The target is an exonuclease domain-containing protein from Hymenobacteraceae.

Target sequence: MSDAPFLPLFPQLTPILSNATALDFETTGVSGSKGRVIEIGAVKSAHGKVVGRFHTLVKLKGELPKKITEITGITHEDLVNAMEERTAFSILKEFIGDSTVVAHNAPFDLGFLYSTYRRLKLGPVQHPFLDTLSVCRLRQPSPRNLPDMCKAYGIPLTRWHRALPDATATWHLLHRLHEESPLDGMRNKLVLNPKYPAPFWLPPLAEVLSPPASLR

Starting minibinder sequence: SNASRELTPESAADLVARLARAYGFKLEYDVETDRLRIESPTGRVRTFSFSEFVSLSAEENREKLGVKEEDAENGNHFFEALKTVLILYHQ

The two are predicted to dock like this:
């Protein structure tokens, strides 16, 4: 190594907070196998500081279910002139770069990344990840949804189901969880709820853990 | 649309360089002078100011960078994504 400031060669060898992108999608459905992403929110940090945010609506070919508008406030008209999907995901892929993708219920977002990268021929999903929901499953009983965890950790979240506010809240939750107990061992780890269907796709690097018996 | 641009100068330069490599281009963005040095897959090298580059049509971008007609779609995807990032950075 030169005398320049040390820069890690491999993302998984760095502290989790030094190279991470908190990510949230709003979508037309619950599965990347059938649904499409309609909003992207991403917050990137390096060395404990936010170095960028990326937010966009994504053009949708076809109808937006009324239920999605009721939940998110996003209308079909908002999406007609939104960013082209290939443009949005080309930018998102390089925005993430070699960072760890952080999401609350990461299999949801990673499944949409997988299906979208595949359809757009953007290559495989190879980002390391950290699932804040899995961390919560190792630490406490239900509820563990993002609004309840924000309340528990004193994180402002005034509107749920919008991508950038939700990604921002997830970034703060990551920080709070790390302060409580270091997260360096949680990269690429999942704690799944057996009551729900398995995610339609899991990253090859994922290791599924069992929660403590007292929290099952 | 509603894209956010909160990028540091270093992050913006890194982002556009990585984006270019994904499309087979090489790009250096000098954030201090607001200039882009772009090398196409055919080896053609050109320097643009930000304002010059975003004002050009896709056809003009391809002509200046020597992008072949058979690669026009790839070139156009790159130029659209690059212009989008640069515009977001300047907001």
């Amino acid at each position: 190594m030169s005398d320049a400031p040390f820069l890690p060669l491999f993302p998984q060898l760095t502290p989790i907070l030094s190279n991470a992108t908190a990510l949230d999608f709003e979508t037309t459905g619950v599965s990347g196998s059938k649904g499409r992403v309609i909003e992207i929110g991403a917050v990137k940090s390096a060395h404990g500081k936010v170095v960028g945010r990326f937010h966009t609506l994504v053009k949708l070919k076809g109808e937006l279910p009324k239920k999605i508008t009721e939940i998110t406030g996003i209308t079909h008209e908002d999406l007609v002139n939104a960013m082209e999907e290939r443009t949005a995901f080309s930018i998102l892929k390089e925005f993430i770069g070699d960072s760890t993708v952080v999401a609350h219920n990461a299999p949801f977002d990673l499944g949409f990344l997988y299906s979208t990268y595949r359809r757009l021929k953007l290559g495989p999903v190879q980002h390391p990840f950290l699932d804040t929901l899995s961390v919560c499953r190792l630490r406490q009983p239900s509820p563990r949804n993002l609004p309840d965890m924000c309340k528990a950790y004193g994180i402002p979240l005034t509107r749920w189901h919008r991508a950038l506010p939700d990604a921002t809240a997830t970034w703060h939750l990551l920080h709070r969880l790390h302060e409580e107990s270091p997260l360096d061992g949680m990269r690429n780890k999942l704690v799944l709820n057996p009551k729900y269907p398995a995610p339609f796709w899991l990253p090859p690097l994922a290791e599924v853990l069992s929660p403590p018996a007292s929290l099952r | 649309s509603n894209a956010s641009r909160e990028l540091t100068p270093e992050s913006a330069a890194d982002l556009v360089a990585r984006l270019a490599r994904a499309y087979g281009f090489k790009l250096e963005y000098d954030v201090e002078t607001d200039r882009l040095r772009i090398e196409s897959p055919t080896g053609r090298v050109r320097t643009f100011s930000f304002s010059e580059f975003v004002s050009l049509s896709a056809e003009e971008n391809r002509e200046k960078l020597g992008v072949k007609e058979e690669d026009a779609e790839n070139g156009n995807h790159f130029f659209e994504a690059l212009k989008t990032v640069l515009i977001l950075y300047h907001q």

None of these binders has been made or assayed, so every structure and every effect on binding described here is a computed prediction.

The H77Y variant probably binds the target far worse than the starting design. H77, in the binder's fourth helix, rests against target R86, and with tyrosine there the binder has no reliable placement on the target. A plausible reading is that the space beside R86 suits a compact imidazole ring and cannot take a longer side chain. The starting sequence remains the working design.

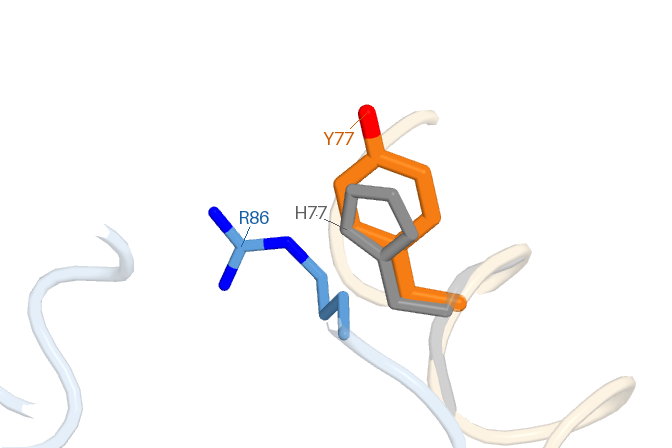
H77Y laid onto the earlier design's pose beside target R86, with the old side chain in gray, the new one in orange and target residues in blue. In every panel, a dashed line is a polar contact in that particular model; a bond that most other predictions lack is treated as absent in the text.

Grafting L19H onto the working design is predicted to loosen its grip on the target severely. L19, in the binder's first helix, lies against S90 and E94, a turn apart on a target helix. The histidine variant yields no trustworthy complex. Leucine can cover the carbon portions of these polar residues without needing a hydrogen-bond partner, whereas a partly buried histidine may leave its nitrogens unsatisfied.

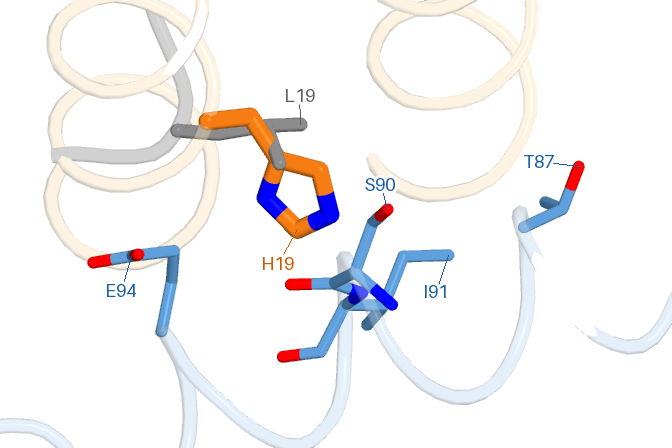
L19H laid onto the earlier design's pose, with target T87, S90, I91 and E94.

S1Y is likely a wash. The serine at the binder's N-terminus has no lasting contact with the target, while tyrosine lies against target H55 and hydrogen-bonds to it. These new contacts bring no evident benefit, perhaps because holding a loose chain end in place costs about as much as they return. The working design keeps S1.

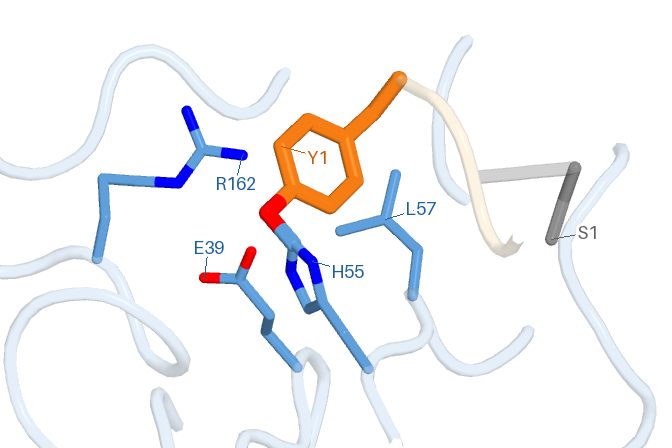
S1Y with the old binder laid onto the new pose, showing target E39, H55, L57 and R162.

The E6D variant's predicted affinity for the target decreases sharply. E6 sits in the binder's first strand, where its backbone hydrogen-bonds to that of target R53, and its side chain lies along the arginine and forms a salt bridge with it. Aspartate keeps the charge, yet no convincing bound arrangement emerges. Aspartate is a poor strand former, so the edit may unsettle the backbone pairing itself.

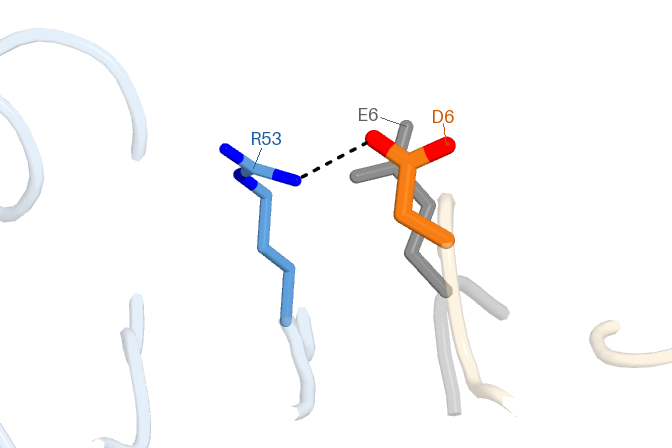
E6D beside target R53.

Introducing R18K into the binder greatly lowers its computed affinity for the target. R18, in the first helix, leans on target E94 and sits close to the like charge of target K44. Lysine is also positive, but the variant cannot be placed with any certainty. This suggests that charge is not enough, and that arginine's reach or its broad, flat guanidinium group matters here.

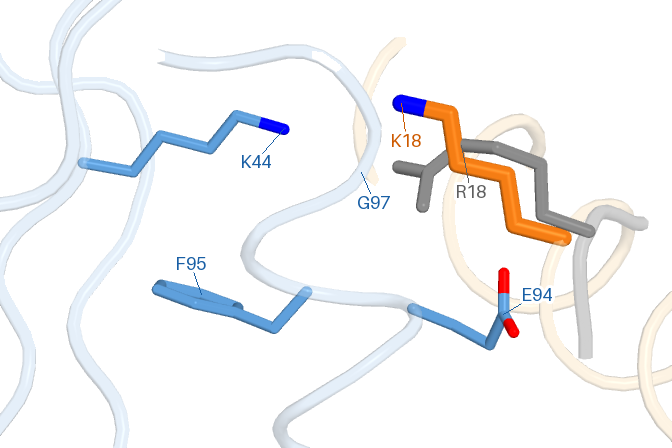
R18K laid onto the earlier design's pose, with target K44, E94, F95 and G97.

The Y23F variant probably binds the target much more weakly. Y23, also in the binder's first helix, presses against target S90 and hydrogen-bonds to it. Phenylalanine removes only the hydroxyl, and that is enough to leave the binding mode undefined. The hydrogen bond to S90 therefore appears to be an important part of what tyrosine supplies.

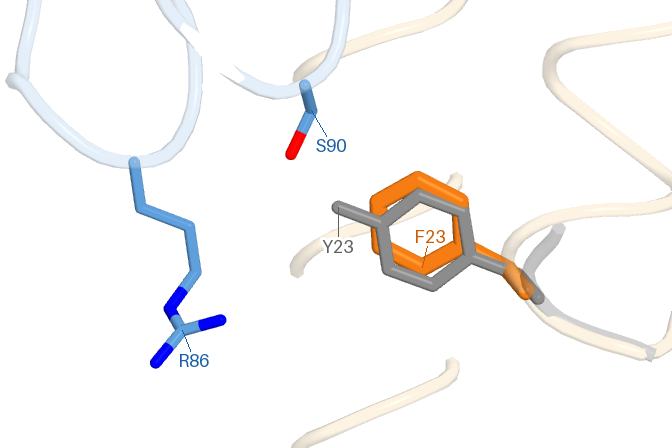
Y23F laid onto the earlier design's pose, with target R86 and S90.

Putting Y23S into the working design is expected to weaken its hold on the target drastically. Serine offers a hydroxyl, but probably too near the backbone to reach target S90 as tyrosine does, and again no dependable complex results. Taken with Y23F, this implies that the position needs both the hydroxyl and the ring that carries it out to the target.

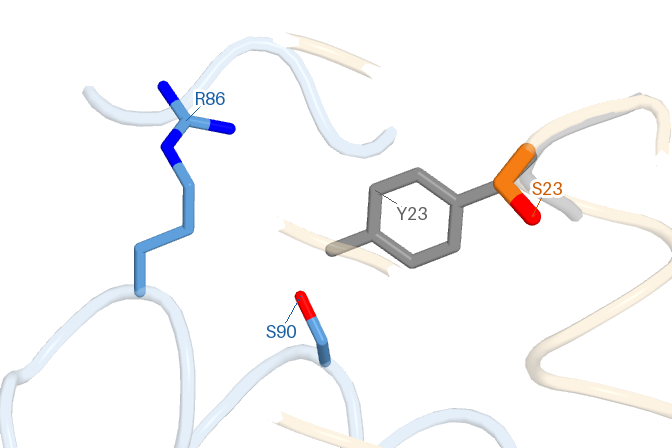
Y23S laid onto the earlier design's pose, with target R86 and S90.

R5E is likely a major setback. R5, in the binder's first strand, only grazes target R53, yet the glutamate variant has no settled position on the target. So faint a contact does not explain the loss. One possibility is that a carboxylate is poorly suited to this side of the paired strands, particularly next to the binder's own acidic E6.

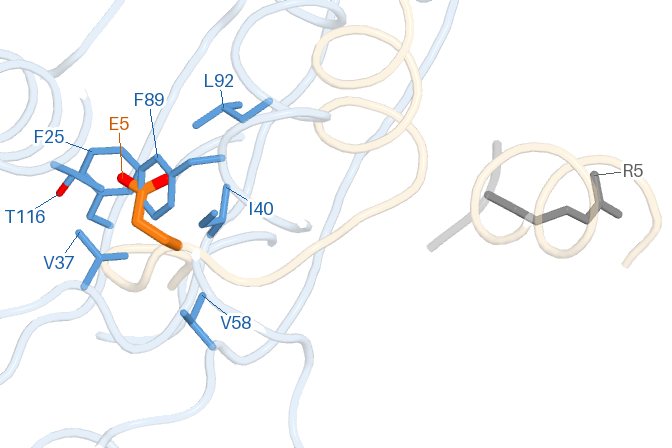
R5E laid onto the earlier design's pose, with target residues including F25, V37, I40 and V58.

The L19R variant's modelled affinity for the target falls steeply. Where the binder's leucine fits against target S90 and E94, arginine gives no credible docked structure, even though it might in principle pair with the glutamate. As with histidine, the likely trouble is a polar group in a spot better filled by hydrocarbon.

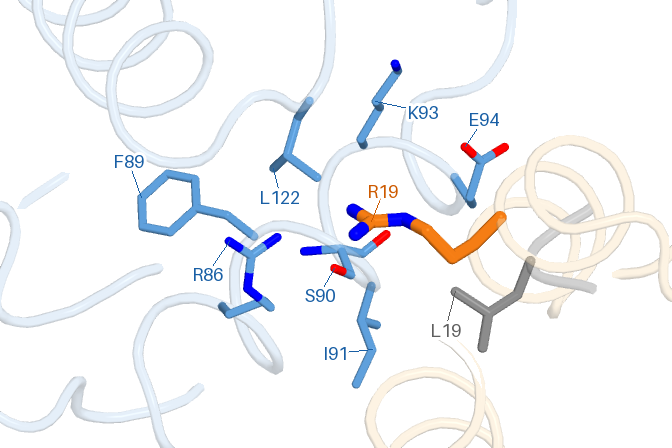
L19R laid onto the earlier design's pose, with target residues including S90, I91, K93 and E94.

Introducing A81M into the binder lowers its predicted affinity by a wide margin. A81, in the fourth helix, just brushes target T87 and I91, and with methionine the binder's placement becomes uncertain. A light contact need not mean there is a cavity to fill. The two helices may approach so closely here that only a small side chain fits.

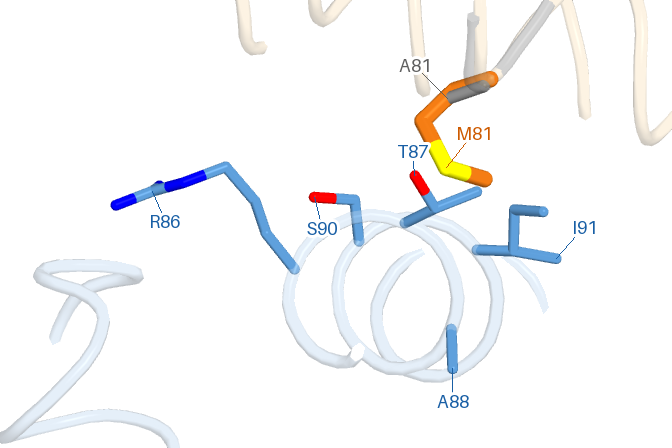
A81M laid onto the earlier design's pose, with target R86, T87, A88, S90 and I91.

The S11A variant probably binds the target better. Position 11 lies early in the binder's first helix, and serine and alanine alike make only glancing contact with target V51. Elsewhere, binder E6 stops lying along target R53, so the contacts do not account for the gain. Alanine may steady the helix and offer valine a more compatible, nonpolar neighbor. S11A enters the working design.

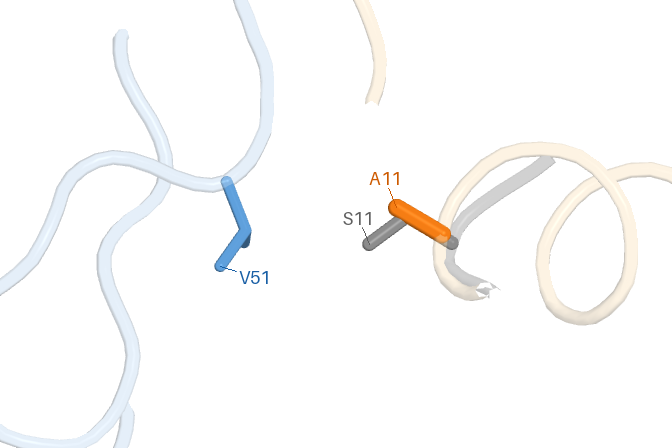
S11A beside target V51.

Grafting H77R onto the updated working design is predicted to loosen its grip greatly. Arginine still touches target R86, as histidine does, but it brings positive charges together. The binder shifts, with its L19 coming away from target S90 and its T84 from target T87. Repulsion and extra length probably both contribute, in keeping with a preference for compact histidine. H77 stays.

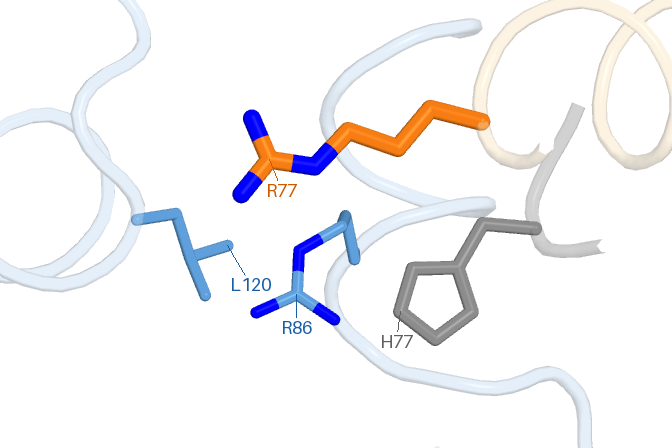
H77R with target R86 and L120.

E6Y is likely an improvement. In the working design, binder E6 now holds target R53 only through a hydrogen bond between their backbones. Tyrosine instead lies against R53, although the backbone bond is not seen in this variant. Its ring may contribute, but the gain could also come from replacing an acidic residue with one that sits more comfortably in this strand. E6Y is carried forward with S11A.

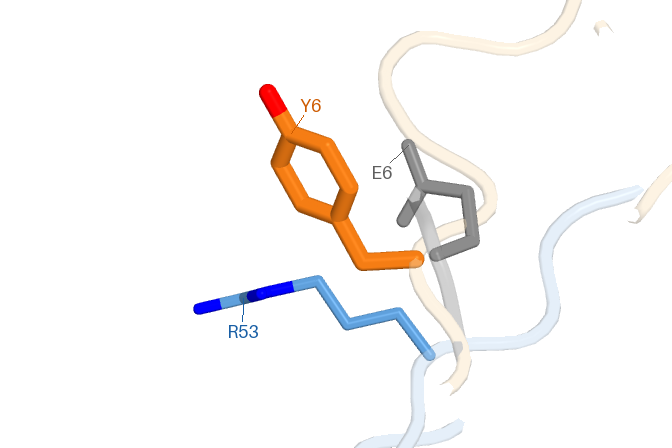
E6Y beside target R53.

The L15E variant's expected affinity for the target drops heavily. L15, in the binder's first helix, nestles against target E94 and F95, and the glutamate variant finds no well-defined way to bind. The edit would put a negative charge beside both an acid and an aromatic ring, probably exchanging hydrophobic contact for repulsion and the cost of shedding water. Leucine is retained.

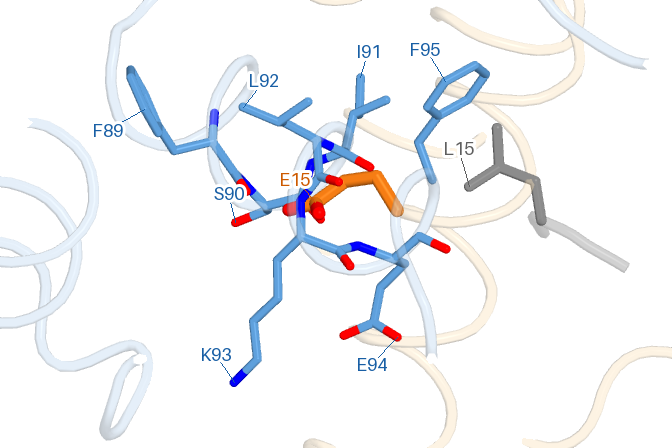
L15E laid onto the earlier design's pose, with target residues including I91, E94 and F95.

Introducing R5I into the binder raises its predicted affinity for the target. R5 has no persistent target contact in the working design, whereas isoleucine settles against target F54. Binder N2 also gains a backbone hydrogen bond to target T56, and it pairs its backbone with target L57 and rests on that residue. Being hydrophobic and beta-branched, isoleucine plausibly suits both the phenyl ring and the strand, helping the pairing extend toward the binder's N-terminus. R5I joins the working design.

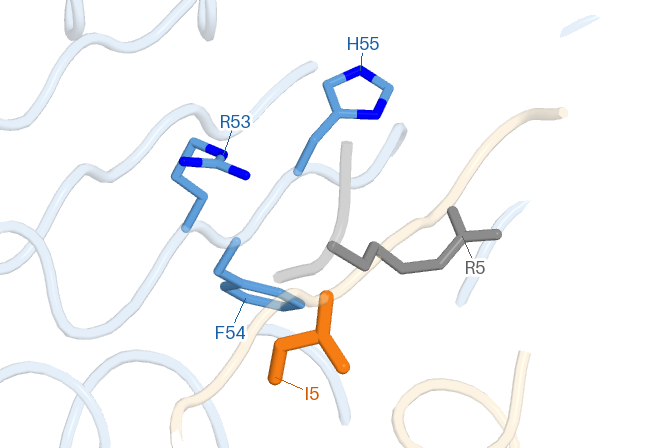
R5I with target R53, F54 and H55.

The L19Y variant probably binds the target worse. Tyrosine keeps leucine's contacts with target S90 and E94, but its neighbors in the binder are disturbed: A22 leaves E94, and Y23 no longer presses on S90. Binder R18 gives up the salt bridge it makes with target D98 in the working design, hydrogen-bonding to the backbone of target E94 and approaching the positive target K44. The larger ring seems to crowd this face of the helix, and L19 is kept.

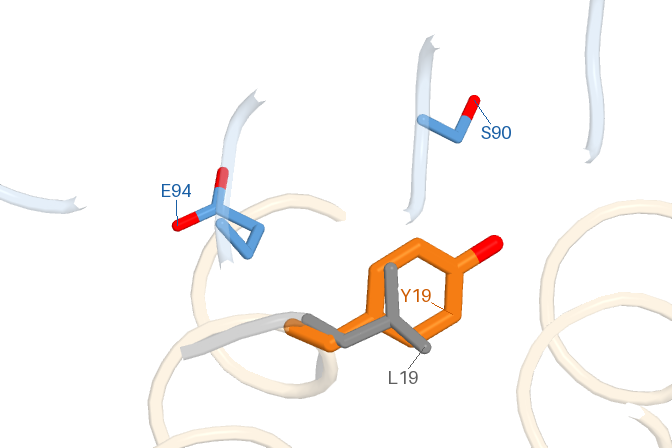
L19Y with target S90 and E94.

Adding Y6S to the working design leaves its modelled grip on the target essentially unchanged. Binder Y6 now spreads over target V51, G52 and R53 and has the backbone hydrogen bond with R53. Serine preserves only that bond. At least with I5 next to it, position 6 appears to depend more on its backbone than on the ring's contacts. The edit is not carried forward.

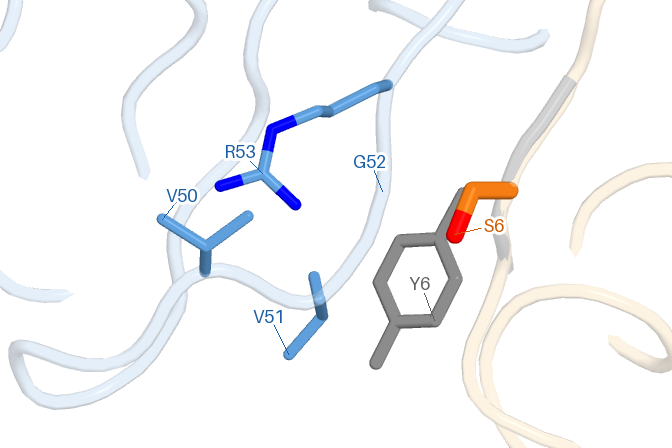
Y6S with target V50, V51, G52 and R53.

Y6R is likely neither a gain nor a loss. Arginine also gives up tyrosine's side-chain contacts with target V51, G52 and R53 while keeping the backbone bond to R53. A positive charge across from the target's arginine carries no apparent penalty, perhaps because the side chain can turn toward solvent. Y6 remains in place.

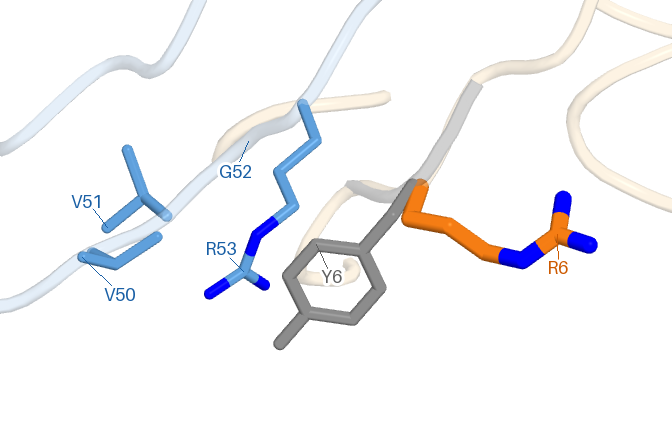
Y6R with target V50, V51, G52 and R53.

The best design overall combines R5I, E6Y and S11A. It is predicted to bind far better than the starting design, and its interface is modelled with confidence.

Final sequence: SNASIYLTPEAAADLVARLARAYGFKLEYDVETDRLRIESPTGRVRTFSFSEFVSLSAEENREKLGVKEEDAENGNHFFEALKTVLILYHQ

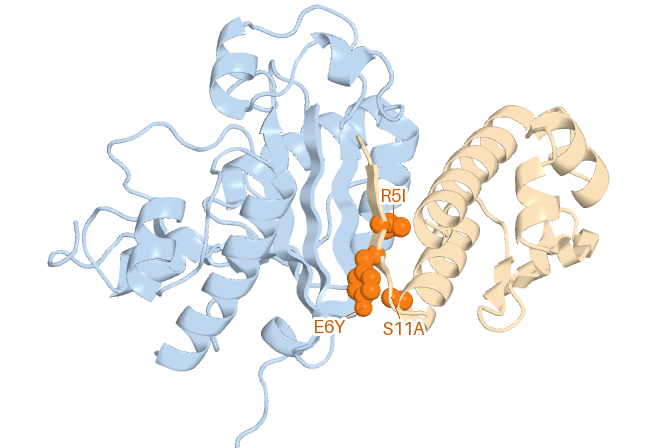
The whole final complex, with the target in pale blue, the binder in pale orange and the side chains that differ from the start as orange spheres.

The predictions favor a binder that pairs a strand with the target's V51 to L57 stretch and lays helices against the target helix spanning R86 to F95. The pairing runs through the backbones of binder N2, S4, Y6 and T8. Along it, position 5 does best with hydrophobic isoleucine against target F54, and poorly with glutamate. Position 6 accepts tyrosine, serine or arginine, while acidic residues, especially aspartate, fare worse. Just beyond the strand, alanine is preferred to serine at position 11, beside target V51.

In the binder's helices, the favored side chains are leucine at 15 against target E94 and F95, leucine at 19 against target S90 and E94, arginine at 18 reaching target D98, and tyrosine at 23 hydrogen-bonding to target S90. Histidine at 77 suits target R86, and a small alanine is favored at 81. Binder T84 and V85 cover target I91, though neither is varied here. The predictions argue against a negative charge at 15, polar or bulky replacements at 19, and longer side chains at 77 or 81, and they disfavor even the conservative edits R18K and Y23F.